# Substitutions in a minibinder against the Aspergillus fumigatus Lon proteolytic domain

Target, the proteolytic domain of the mitochondrial Lon protease homolog: TFPPGVTMGLAWTSMGGAALYVESILENALTPESRPGIDITGNLQPVMKESTQIAYSFAKSVLAKQFPENKFFEKAKLHMHCPEGAVPKDGPSAGITMATSLLSLALDHPLDPTIAMTGELTVTGKVLRIGGLREKTVAARRAGAKKIIFPADNMSDWLELPENIKDGIEGHAVSWYSEVFNILFAE

Starting minibinder, 66 residues: NRKLDIVQRLYLRFIYSLWRRSNRIGARGIRRYLRQYDRLFRRFIRSGGDDRAFREIVRFLRQFDR

In silico complex, binder last:
Amino acid sequence: TFPPGVTMGLAWTSMGGAALYVESILENALTPESRPGIDITGNLQPVMKESTQIAYSFAKSVLAKQFPENKFFEKAKLHMHCPEGAVPKDGPSAGITMATSLLSLALDHPLDPTIAMTGELTVTGKVLRIGGLREKTVAARRAGAKKIIFPADNMSDWLELPENIKDGIEGHAVSWYSEVFNILFAE
Amino acid sequence: NRKLDIVQRLYLRFIYSLWRRSNRIGARGIRRYLRQYDRLFRRFIRSGGDDRAFREIVRFLRQFDR
């Protein structure tokens, strides 16, 4: 199994689709000198940095609302690694991946390594259309995924995919992050 | 793209190898390997998969084939 905070994401690169793993860790044990926050490595393009801040703010809101006794984000200094490779316009499509990585860490809940995801995340939890669903589906299958979570606004793209591309992998169209959460953190 | 397919298959093995060895390597070591992978992958993608960039990233990833 993967450690908590590790999430299989998908990118559309200039050379085709690629599976990318977003990793979040608690940077240091908590001390009186610690301050909550998040440091990012890997893809540091401005659009990606903005997407990371949205995912962090959103993950904090989910934890505060759904798990009010869990004070993890109020105490922890975090480090997130967001791999390079996506074409610039595809950078935000890791939004649900980043939020999931953070929530997996905060809940100490390892993720199923056969589930891949792509979707841009808004501050209110809406999951937005992405590009490259065909290429991302191929990449997910190559990485061993059995399920792919993608935005409901991409359903027409999914339906147009040849069956040989979709064989062996279940598509899970979502409109809101709560649906992503239910798929990944059921129990 | 054939070169990307090869790199992606090796990347999957690299990722699983890092996590399998995580206690031995440690969190700093894992981050260092991921940063090195990122630099090589970025170069590979930006070059459109030229032979030198391809060979460099493959050489790096094959260290983790065991």

The binder meets the target with two helices. Helix 1 runs from target Met15 and Arg142, past the strand carrying Ala19 and Tyr21, to Phe2 and Pro3. Helix 2 crosses target His79 and His81 on another strand and reaches the loops bearing Glu84 and Met15. All structures and binding changes described here are computed, and none is confirmed by measurement.

## L12S

The modelled interface after L12S is plausibly as stable as before. In helix 1, Leu12 rests against target Tyr21, whereas serine hydrogen bonds to it. The polar contact may offset the lost hydrophobic one. The starting design remains the current lead.

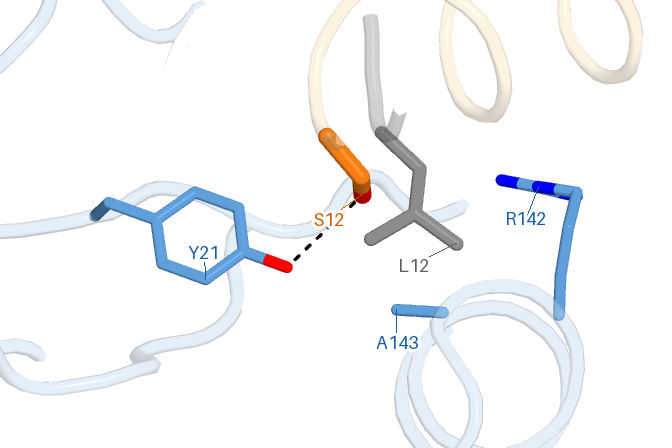
L12S with target Tyr21, Arg142 and Ala143, showing the old side chain in gray, the new one in orange and target residues in blue. Here and below, any dashes link polar atoms that lie close in one sampled model; only those that persist from model to model count as bonds in the text.

## A27W

Relative to the current lead, A27W is predicted to bind better. Ala27 in helix 2 only grazes target Ile25, while tryptophan lies against Ile25, Glu27 and His79. Binder Arg31 also gains contact with target Thr41. The broad indole ring probably covers surface that a methyl group cannot reach. A27W is carried forward.

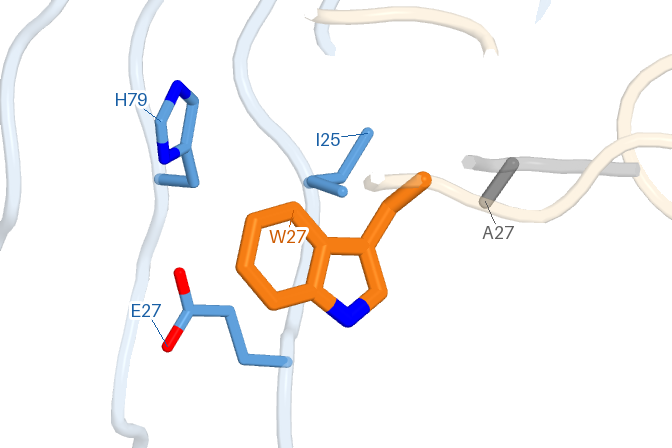
A27W with target Ile25, Glu27 and His79.

## G48E

When it comes to G48E, predicted binding stays about where it was. This binder loop position only brushes target Met15 as either glycine or glutamate, so the added charge appears to have little to act on. Binder Arg31 loses contact with target Thr41 at no evident cost. The substitution is not kept.

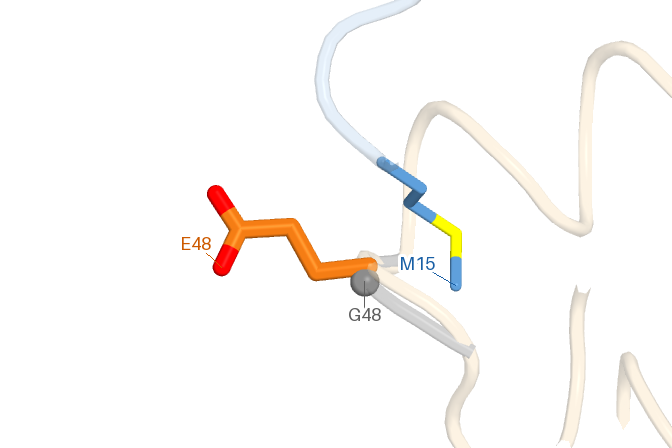
G48E with target Met15.

## W19R

The takeaway for W19R is that predicted binding deteriorates. Trp19 in helix 1 contacts target Phe2, Pro3, Val6, Tyr21 and Glu23, and hydrogen bonds to Glu23. Arginine keeps Pro3, hydrogen bonds to the Pro4 backbone and forms a salt bridge with Glu23, while other helix 1 contacts shift. The polar gains seem not to replace a ring on this largely nonpolar patch.

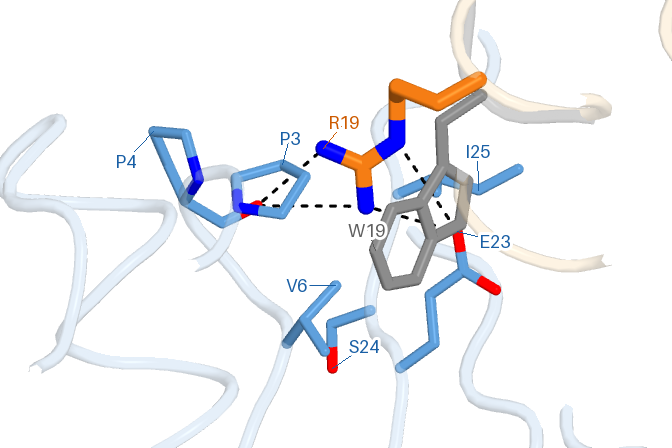
W19R with the old binder laid onto the new pose, beside target Pro3, Pro4, Val6 and Glu23.

## W19V/I45M

Applied to this binder, W19V/I45M is predicted to be highly detrimental to binding. The design cannot be placed reliably on the target, so its contacts are unknown. Valine is probably too small to cover the Trp19 patch, but Ile45 in helix 2 also has contacts to lose, with target Thr13 and Met15. Neither substitution can be blamed alone.

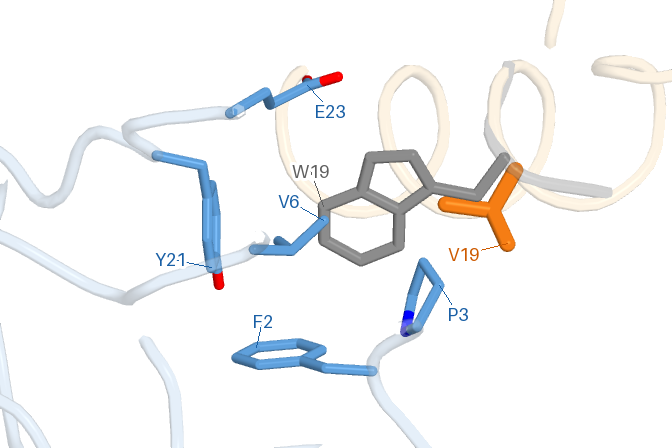
W19V laid onto the earlier design's pose, with target Phe2, Pro3, Val6, Tyr21 and Glu23.

## Y11H

The modelled interface after Y11H is plausibly less stable. Tyr11 in helix 1 touches target Leu20 and Tyr21 and hydrogen bonds to the Tyr21 backbone. The shorter histidine still touches Tyr21 but loses the bond and Leu20. Those losses may explain the decline in this setting, though other helix 1 contacts also rearrange. The current lead stands.

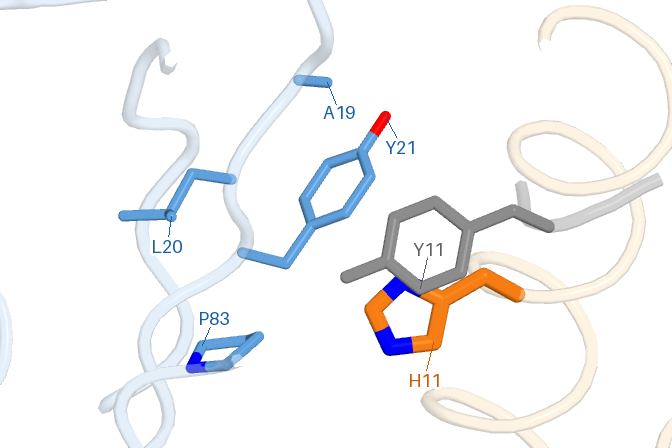
Y11H with target Ala19, Leu20, Tyr21 and Pro83.

## N1M/I30K

Relative to the current lead, N1M/I30K is expected to bind far worse, and no dependable model of the complex emerges. Beforehand, the binder's terminal Asn1 only skims target Met15, as Ile30 in helix 2 does target Glu23. Such marginal contacts do not explain the loss, and the two substitutions cannot be told apart.

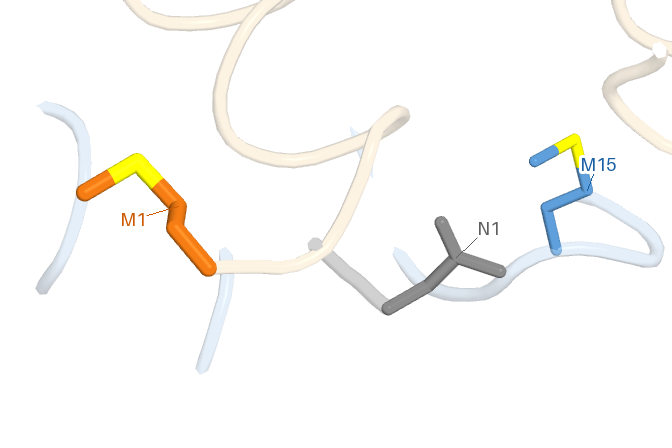
N1M laid onto the earlier design's pose, with target Met15.

## L4I

With L4I, predicted binding to the target gets worse. Leu4 in helix 1 sits against target Met15 and Gly16, while isoleucine reaches only Met15. The side chains are alike in size and hydrophobicity, which suggests that shape matters: branching nearer the backbone may fit this loop less well.

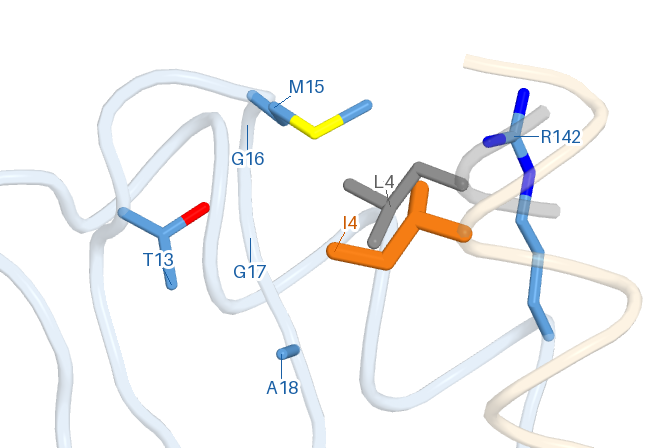
L4I with target Met15, Gly16, Ala18 and Arg142.

## S22R/L34W

The takeaway for S22R/L34W is that predicted binding improves. Position 22 in helix 1 has no consistent target contact before or after. In helix 2, Leu34 touches only target His81, whereas tryptophan spans Glu23, Ile25, His79 and His81. Among other shifts, binder Tyr11 leaves target Leu20, meets Pro83 and hydrogen bonds to Glu23.

Wider coverage of the strands by Trp34 is a plausible explanation, but no design separates it from Arg22. Both are carried forward.

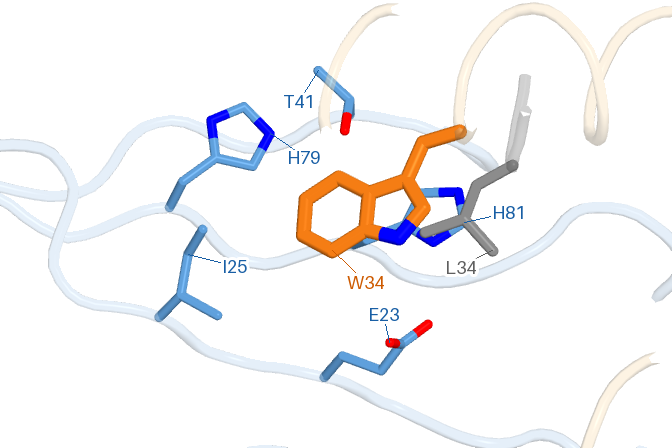
L34W with target Glu23, Ile25, Thr41, His79 and His81.

## N1Y/W19L

Applied to the new lead, N1Y/W19L is predicted to be highly detrimental, leaving no trustworthy bound arrangement. In the lead, binder Asn1 lightly touches target Met15 and Arg142, and Trp19 now rests on target Pro3 and Pro4. Aromatic rings stack well against proline, so leucine may be a poor replacement, although N1Y could contribute too.

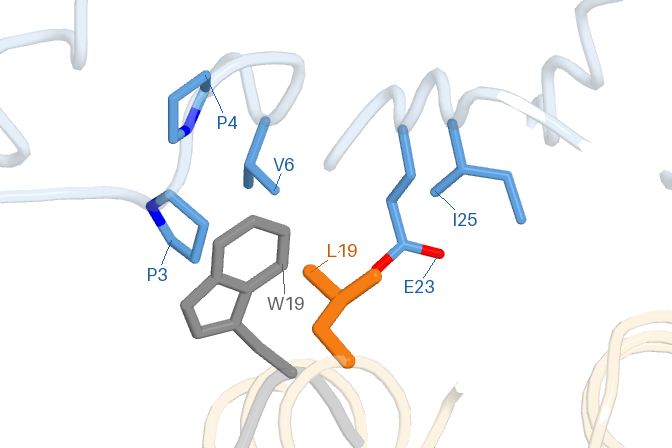
W19L with target Pro3, Pro4, Val6, Glu23 and Ile25.

## Y11H on the S22R/A27W/L34W background

The modelled interface after Y11H is plausibly more stable this time. Histidine keeps target Tyr21 and gives up Pro83 and the hydrogen bond to Glu23. Binder Trp34 now bonds to Glu23 instead, Ile30 replaces Trp27 against target Ile25, and Arg31 gains target Thr41.

The smaller residue may free Glu23 for Trp34, an exchange unavailable to the earlier Y11H design with its Leu34. The same substitution can thus have opposite effects in different surroundings. This design becomes the current lead.

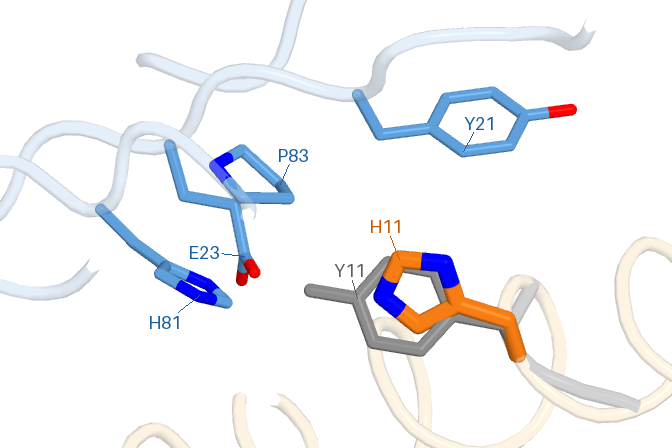
Y11H with target Tyr21, Glu23, His81 and Pro83.

## W19R on the Y11H/S22R/A27W/L34W background

Relative to the current lead, W19R is predicted to bind far worse. Trp19 lies on target Pro3 and Pro4. Arginine touches Pro3, Glu23 and Ile25, hydrogen bonds to the Pro4 and Ser24 backbones, and forms a salt bridge with Glu23. Binder Trp34 also loses target Met80. Again, added polar contacts seem unable to replace the ring, perhaps because charged groups are costly to strip of water.

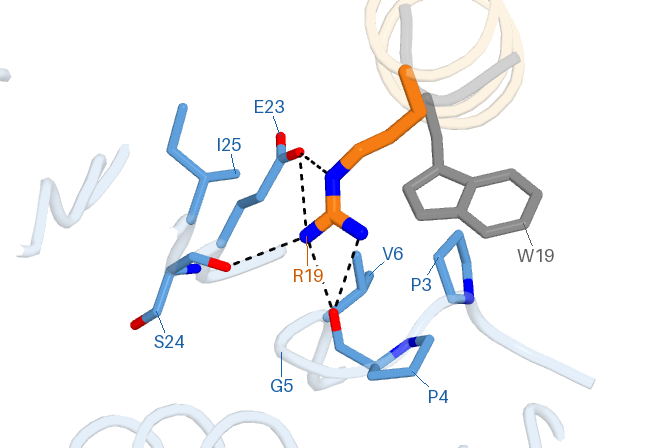
W19R with target Pro3, Pro4, Glu23, Ser24 and Ile25.

## R31H

When it comes to R31H, predicted binding gets much worse. Arg31 in helix 2 lies along target Thr41 and His79, and histidine retains only His79. Arginine's reach or charge may matter. The missing Thr41 contact hardly explains the drop alone, since G48E loses it without evident harm.

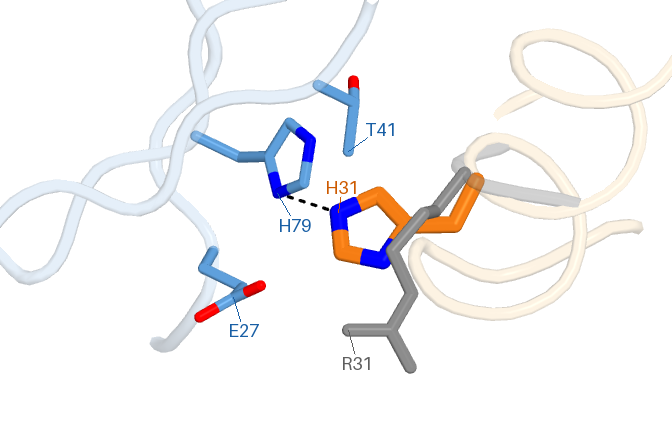
R31H with target Glu27, Thr41 and His79.

## F44N

The takeaway for F44N is that predicted binding deteriorates sharply. Phe44 in helix 2 presses against target Met15, which the small, polar asparagine scarcely reaches. Farther along the helix, Ile30 loses target Ile25, and Arg31 and Trp34 lose Thr41. The pairing of ring and methionine may therefore help seat the whole helix.

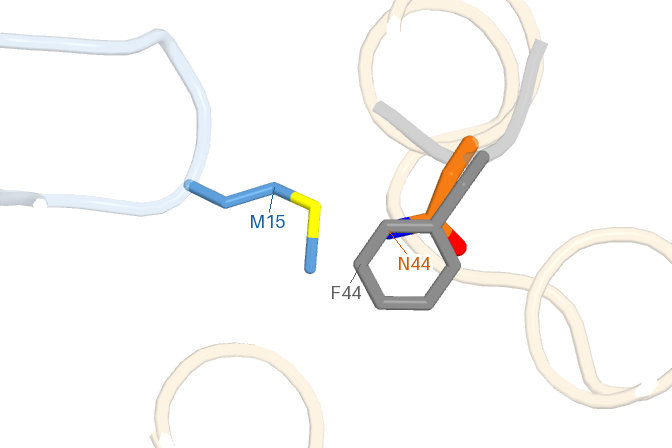
F44N with target Met15.

## F44E

Applied to this binder, F44E is predicted to be highly detrimental to binding. The design has no reliable placement from which to read new contacts. A carboxylate is a poor partner for target Met15, and together with F44N the result suggests that position 44 needs a hydrophobic side chain.

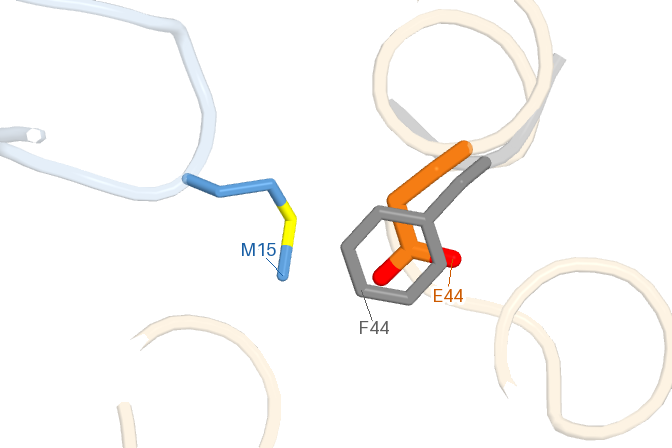
F44E with target Met15.

## D5E

The modelled interface after D5E is plausibly as stable as before. Asp5 in helix 1 touches target Arg142, and the longer glutamate keeps that contact and adds a salt bridge. Surface salt bridges compete with water, which may be why it brings no clear gain. The current lead keeps Asp5.

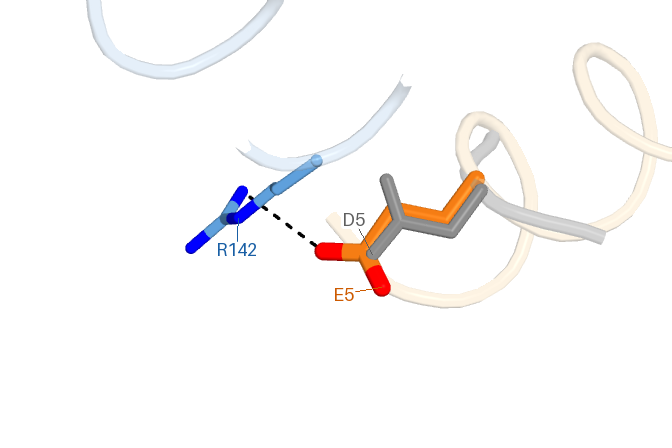
D5E with target Arg142.

## Y11H/S22R/A27W/L34W

The best design overall, predicted to bind far better than the start: NRKLDIVQRLHLRFIYSLWRRRNRIGWRGIRRYWRQYDRLFRRFIRSGGDDRAFREIVRFLRQFDR

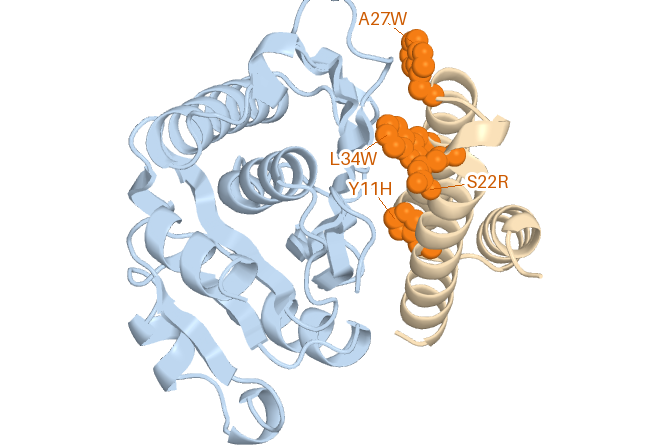
The final complex, with the target in pale blue, the binder in pale orange and side chains that differ from the start as orange spheres.

## What the target wants from a binder

The predictions favor large aromatic side chains spread across the site. In the confidently modelled final interface, binder Trp19 covers target Pro3 and Pro4, Trp27 meets Glu27 and His79, Trp34 spans the strands carrying Glu23 and His81, and Phe44 rests on Met15. The evidence for Trp34 comes only in combination with Arg22.

They also favor leucine over isoleucine at binder position 4 and arginine over histidine at 31. Histidine is preferred at 11 only once S22R/L34W is present. Positions 5, 12 and 48 tolerate the substitutions tried. Polar links from binder Gln8 to the target Ala19 backbone, Asp38 to His81 and Arg42 to Glu84 appear in both the starting and final models, though no substitution tests them.

The predictions argue against replacing Trp19, putting a polar or charged residue at position 44, or giving up aromatic coverage for extra hydrogen bonds and salt bridges.